# Reworking a minibinder against acylphosphatase

The binder covers the edge of a β-sheet and the neighboring helix on an acylphosphatase from Alphaproteobacteria. This surface mixes exposed backbone, hydrophobic side chains and charged groups.

Target sequence: MTADPLTVHVLIEGRVQGVGYRAWCAGEAEDRALAGWVRNLSSGGVEAVFSGPSDTVVDMLDVLWHGPSLARVNLVKDLEPVEPCSGAFEVRDTA

Starting minibinder, 65 residues: QIFRLGDGEILIIRLRPDGDNVRVYFYYLLPDGRIIFMIFNKENPTEEDLREMLEEFLRHVEERQ

A model of the two together, with the target as the first chain:
């Protein structure tokens, strides 16, 4: 049985801006063939959406804690549900 | 640990040590299949820290419902 599709919308808090986190996150998501996007927030933190097989999305949530060497993640939490994404994972402009 | 809260709602709390840190997972499972979650990472958390995390999570659940 294949894993059911899952989309998660998350906020990532910690020392995650100015440390290469978005580019790292996009690379990890692309390596896993996940759709979605990542961006900085002007309020601080990183916002992301991951769409794909549920086991892959859940695994990605654990991957988020690694980050590039200067990153320090303190919190990951869900945000309002969003529609599933398709296509290539993207880095979006700061909101 | 798994706490069944009535009305088909389930609270799950898991702790995972990671070096000097503990990663604390909170999941709130709703009967309609929605999952509300927060995951914290804290160096050497005290019982007070864990209580504060739970309180923050429950506020997050209220906001999301």
């Amino acid at each position: 049985m294949t894993a059911d599709p899952l989309t998660v919308h998350v906020l990532i808090e910690g020392r995650v801006q100015g440390v290469g986190y978005r580019a790292w996150c996009a690379g990890e998501a692309e390596d896993r063939a996940l759709a979605g996007w990542v961006r900085n927030l002007s309020s601080g933190g990183v916002e992301a959406v991951f769409s794909g097989p549920s086991d892959t999305v859940v695994d990605m949530l654990d991957v988020l804690w690694h980050g590039p060497s200067l990153a320090r993640v303190n919190l990951v939490k869900d945000l309002e549900p969003v529609e599933p994404c398709s296509g290539a994972f993207e880095v979006r402009d700061t909101a | 640990q798994i706490f069944r809260l009535g009305d088909g709602e389930i609270l799950i709390i898991r702790l995972r040590p990671d070096g000097d840190n503990v990663r604390v997972y909170f999941y709130y499972l709703l009967p309609d299949g929605r999952i509300i979650f927060m995951i914290f990472n804290k160096e050497n958390p005290t019982e007070e820290d864990l209580r504060e995390m739970l309180e923050e999570f429950l506020r997050h659940v209220e906001e999301r419902q």

The binder's fourth strand runs along the target's edge strand, with binder residues F37, I39 and N41 making backbone hydrogen bonds to target residues D78, V76 and N74. From the binder's helix, H60 and R64 also reach the target's D78.

All structures and binding outcomes here are computed predictions, untested by experiment. Each trial makes one or two replacements in the template, meaning the best design so far, and is compared with it.

## Trial 1: F37H

After F37H, the binder is predicted to bind far more loosely. The phenylalanine rests against the target's V10, L61, K77 and D78. Histidine keeps the backbone bonds but loses V10 and L61, suggesting that a smaller, more polar ring suits this hydrophobic patch poorly. Binder Y25 also loses its hydrogen bond to target D62.

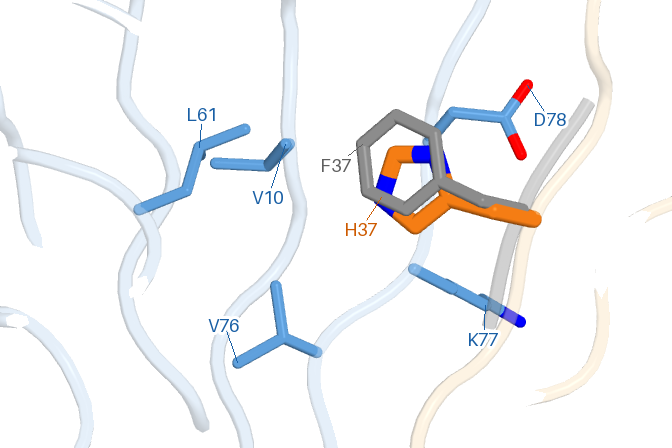
F37H, with the old side chain in gray, the new one in orange, and target V10, L61, V76, K77 and D78 in blue. Here and below, any dashes link polar atoms that lie close in one sampled model; the text goes by what most predictions agree on, which may be fewer bonds.

## Trial 2: I35V + F37P

Of the template and the I35V + F37P variant, the better predicted binder is the template, by far. The variant cannot be reliably placed on the target. Proline lacks the backbone NH used in strand pairing, so it may break the link to target D78, although I35V is not tested separately.

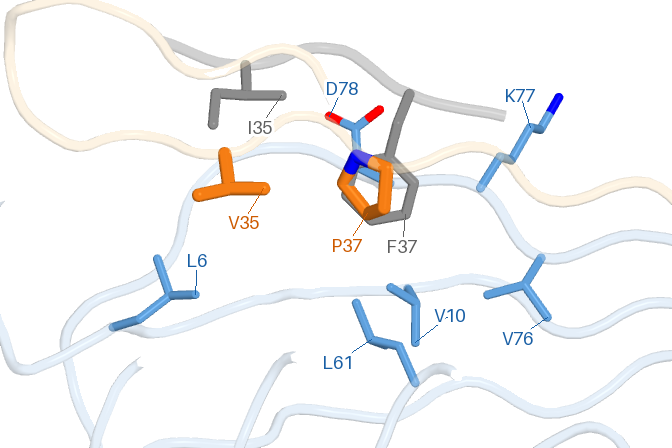
I35V + F37P with target L6, V10, L61, V76, K77 and D78.

## Trial 3: I39P + R64P

In the I39P + R64P variant, the modelled bond with the target is much weaker, and no trustworthy arrangement emerges. In the template, I39 pairs with target V76, and R64 forms salt bridges with target D78 and E80. Prolines could disturb both the strand and the helix.

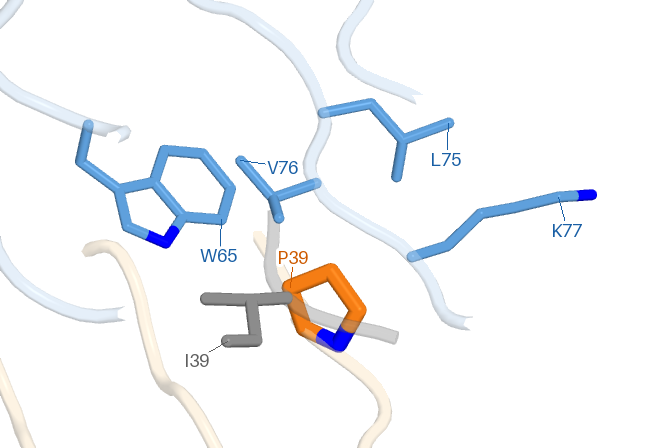
I39P with target W65, L75, V76 and K77.

## Trial 4: R59E + H60Y

Where R59E + H60Y is made, predicted affinity slips. Binder position 59 has no lasting contact in either form. Tyrosine at 60 keeps the hydrogen bond to the backbone of target D78 but loses histidine's bond to the side chain. That loss, or the added negative charge, may be responsible.

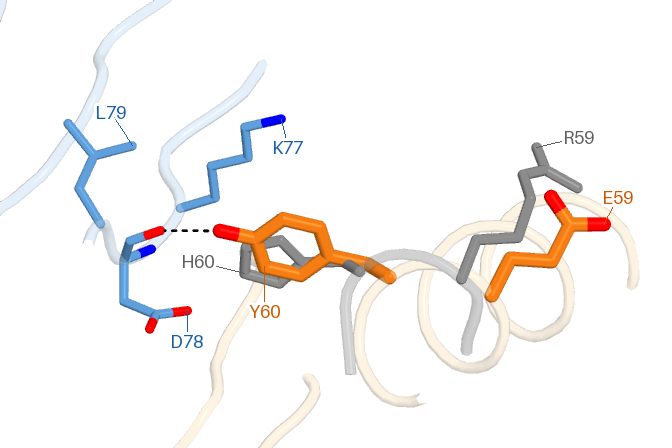
R59E + H60Y with target K77, D78 and L79.

## Trial 5: F40I + H60Y

When F40I + H60Y is introduced, computed binding declines. Isoleucine still touches target L75, and this time tyrosine keeps all of histidine's contacts. Binder N41, however, loses its backbone bond to target N74, which may outweigh new packing against the target's L6, V8 and V76.

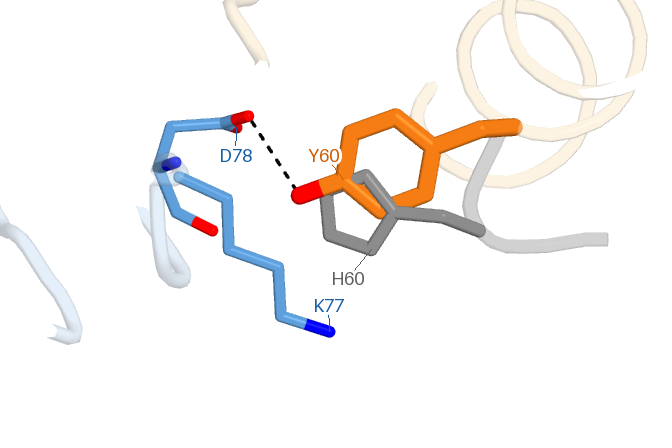
H60Y with target K77 and D78.

## Trial 6: I36D

For I36D, the predicted verdict is unfavorable. Isoleucine on the binder's fourth strand only grazes target D78. Aspartate puts a negative charge close to that acidic residue, and the two probably repel.

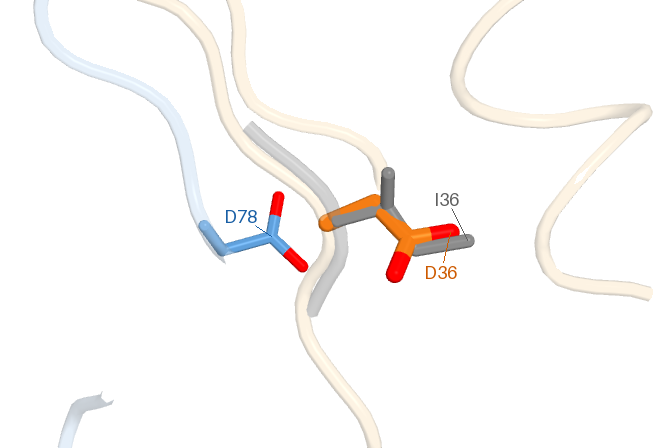
I36D with target D78.

## Trial 7: F40K + H60T

After F40K + H60T, the binder is expected to bind more loosely. Lysine still lies against target L75, but the short threonine gives up histidine's contacts with target K77 and D78. This plausibly costs more than added packing on target V8 and V76 returns, though either replacement could contribute.

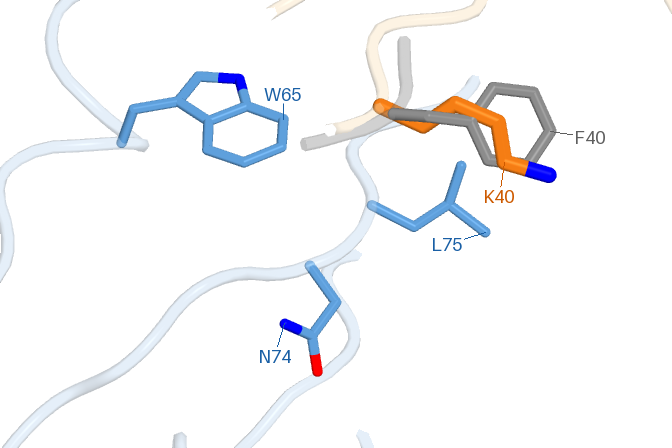
F40K with target W65, N74 and L75.

## Trial 8: R23E

Between the template and the R23E variant, the prediction favors the template. At this third-strand position, both side chains lean on target W65, and contacts elsewhere are only gained, so they do not explain the result. Glutamate may be repelled by target D62, a helical turn from W65.

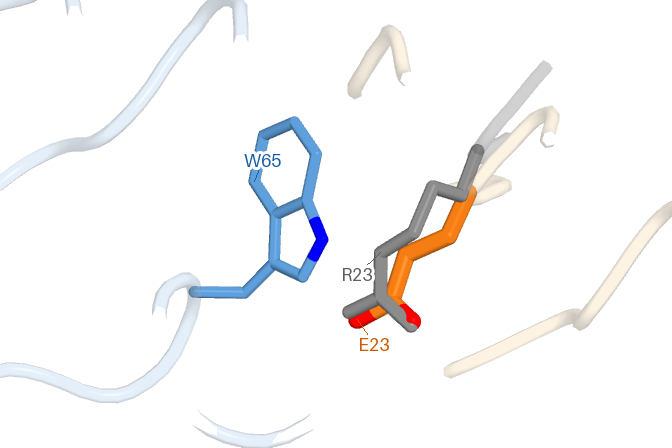
R23E with target W65.

## Trial 9: F37D

In the F37D variant, predicted binding is far weaker than in the template, with no dependable placement on the target. Aspartate probably fails to cover target V10 and L61 as phenylalanine does, and burying its charge would be costly.

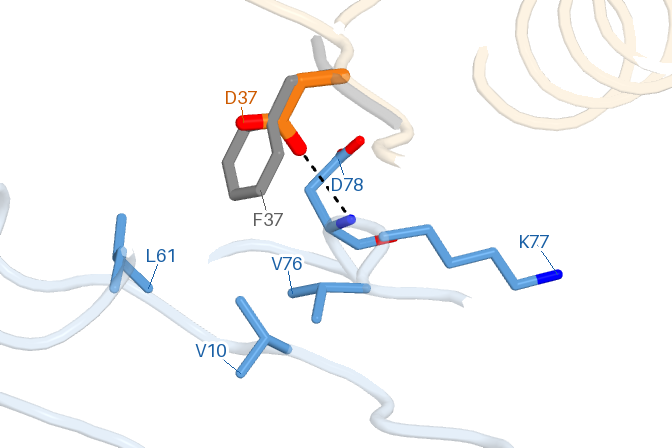
F37D with target V10, L61, V76, K77 and D78.

## Trial 10: F37E

With F37E, computed affinity drops steeply. Glutamate holds the backbone bonds to target D78 but loses the packing on target V10, L61 and K77. Hydrogen bonds from binder Y25 and R64 go too. Strand pairing alone appears insufficient here.

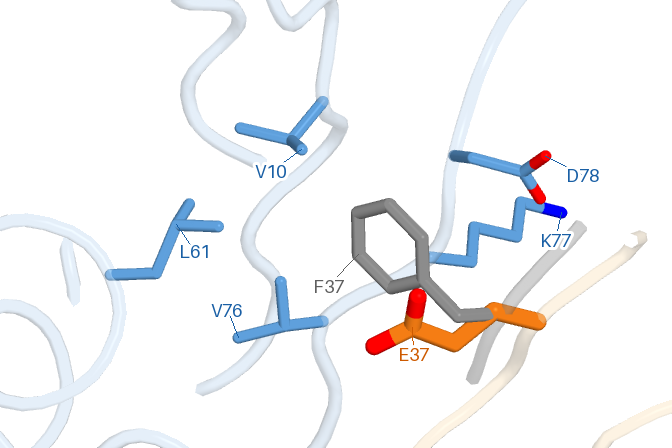
F37E with target V10, L61, V76, K77 and D78.

## Trial 11: I39A + L50Y

When I39A + L50Y enters the template, predicted binding improves. Alanine, like isoleucine, touches target W65 and pairs with target V76, while position 50 on the binder's helix makes no regular contact before or after. Binder Y25 loses target D62, and binder F37 loses target L61. The contacts do not explain the gain, and neither replacement can be credited alone. This variant becomes the template.

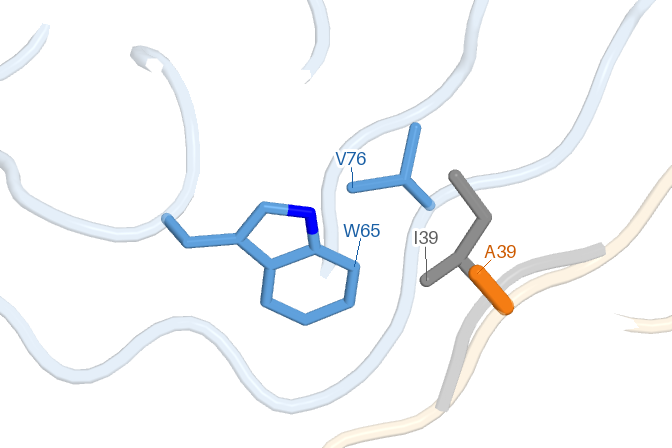
I39A with target W65 and V76.

## Trial 12: R23H

For R23H, the computed verdict is neutral. Histidine takes over arginine's contact with target W65. Binder R14, R16 and Y25 gain contacts with target D62 without a net benefit, so the template keeps R23.

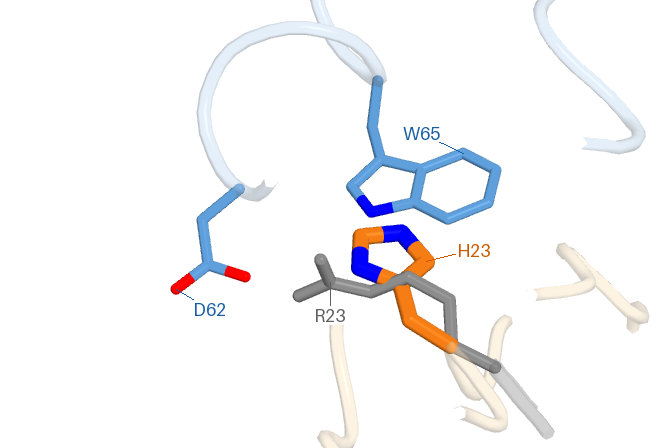
R23H with target D62 and W65.

## Trial 13: N21D

After N21D, the binder is predicted to bind tighter. Asparagine on the binder's third strand hydrogen-bonds to target R72, and the similarly sized aspartate turns this into a salt bridge. The charge pairing likely explains the gain, although binder F37 also shifts from target V10 to V76. N21D joins the template.

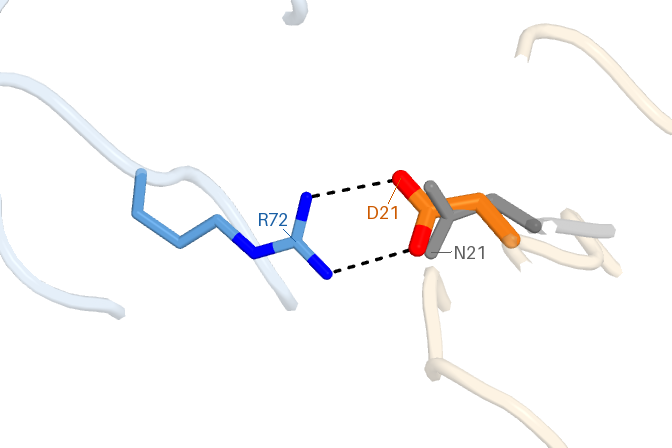
N21D with target R72.

## Trial 14: M38E + E43A

Of the template and the M38E + E43A variant, the template is by far the better modelled binder. Glutamate at 38 keeps methionine's contact with target K77 and adds target L75, while binder position 43 only brushes target R72 either way. The contacts leave the drop unexplained, though a charge beside the hydrophobic L75 may be costly.

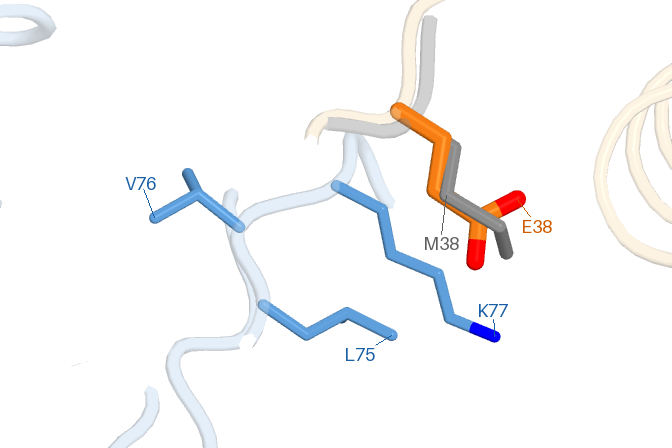
M38E with target L75, V76 and K77.

## Trial 15: F37R + R64K

In the F37R + R64K variant, the predicted bond with the target is much weaker. Arginine at 37 gains a salt bridge to target D78 but abandons target V76 and K77. Lysine at 64 still bridges to target E80 but no longer to D78, and binder H60 loses a hydrogen bond there too. The new charge pair apparently cannot repay these losses.

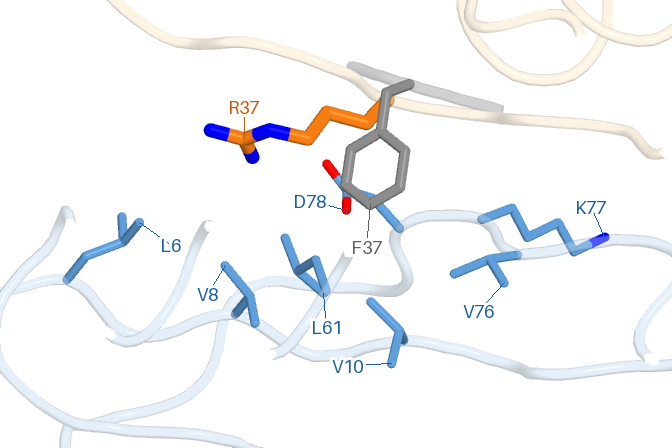
F37R with target L6, V8, V10, L61, V76, K77 and D78.

## Trial 16: I35V + F37W

Where I35V + F37W is made, predicted affinity climbs. Tryptophan keeps phenylalanine's contacts with target V76, K77 and D78 and regains V10 and L61. Binder R16 forms a salt bridge with target D62, although binder E56 now sits near the like-charged target E13. Position 35 stays at the fringe of the interface, so the larger ring is the likelier cause, but no trial isolates it. Both replacements join the template.

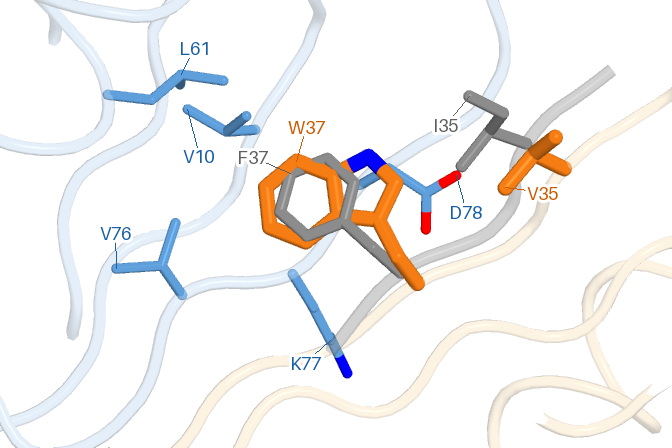
I35V + F37W with target V10, L61, V76, K77 and D78.

## Trial 17: R23L

When R23L is introduced, modelled binding holds steady. Leucine stays against target W65 but gives up the salt bridge that arginine makes with target D62 in this template. That bridge seems dispensable, and the template is unchanged.

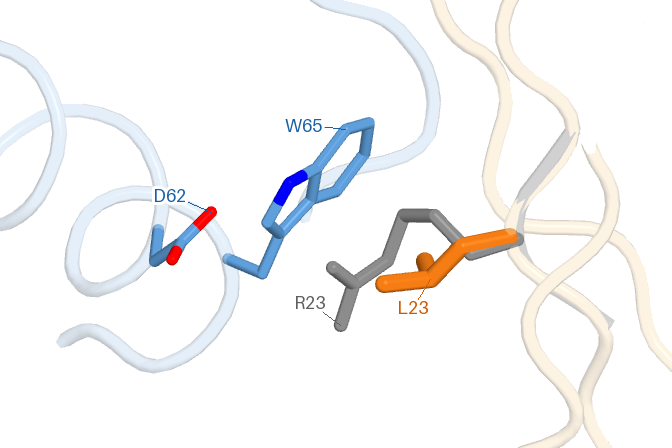
R23L with target D62 and W65.

## Trial 18: W37K + A39F

For W37K + A39F, the predicted verdict is strongly unfavorable. Lysine trades tryptophan's packing on target V10, L61, V76 and K77 for a salt bridge to D78. Phenylalanine at 39 adds contact with target V76. Uncovering the hydrophobic patch probably dominates, though bulk at 39 could also hurt.

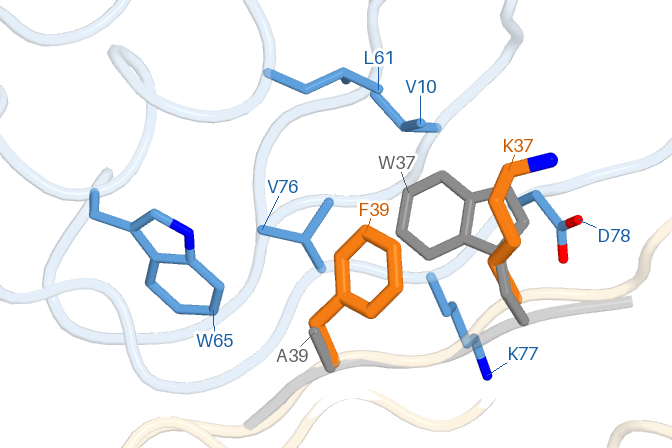
W37K + A39F with target V10, L61, W65, V76, K77 and D78.

## Trial 19: R16K

After R16K, the binder is expected to bind as before. Arginine on the binder's second strand forms a salt bridge with target D62, which lysine hardly reaches. This bridge also appears to add little, and the template keeps R16.

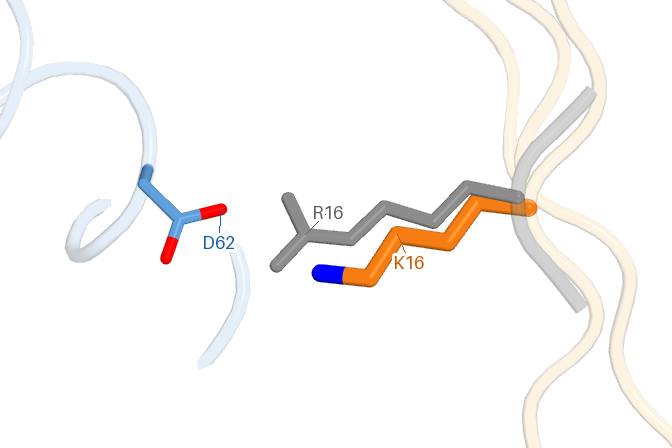
R16K with target D62.

## The resulting design: N21D + I35V + F37W + I39A + L50Y

The best design is the template from trial 16, which is predicted to bind far better than the start and has a confidently modelled interface.

Final sequence: QIFRLGDGEILIIRLRPDGDDVRVYFYYLLPDGRVIWMAFNKENPTEEDYREMLEEFLRHVEERQ

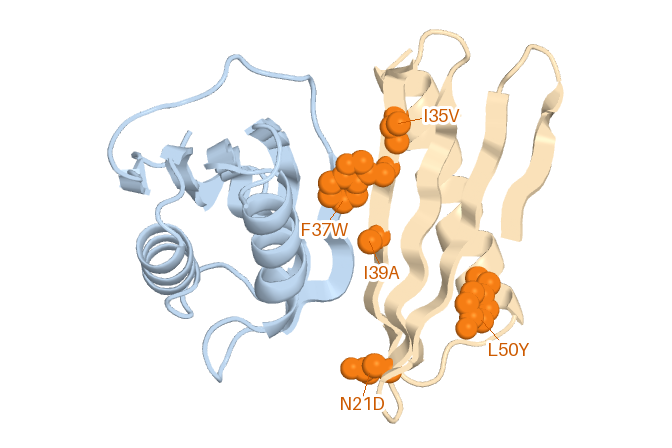
The final complex, with the target in pale blue, the binder in pale orange, and side chains that differ from the start as orange spheres.

## What this target wants from a binder

The predictions favor a strand that pairs with target N74, V76 and D78 and carries a large aromatic side chain at binder position 37. Tryptophan there spans target V10, L61 and V76, whereas every variant with histidine, proline or a charged residue fares far worse. At binder position 39, alanine is enough.

Around this core, the predictions favor aspartate at binder position 21, facing target R72. They also support keeping binder M38 and F40 near target L75, and binder H60 and R64 near target D78, although these four are only replaced in combinations. Binder position 16 tolerates lysine, and position 23 accepts histidine or leucine against target W65.

The modelled outcomes argue against proline in the pairing strand, acidic side chains at binder positions 23 and 36, and trading the aromatic packing at position 37 for a salt bridge.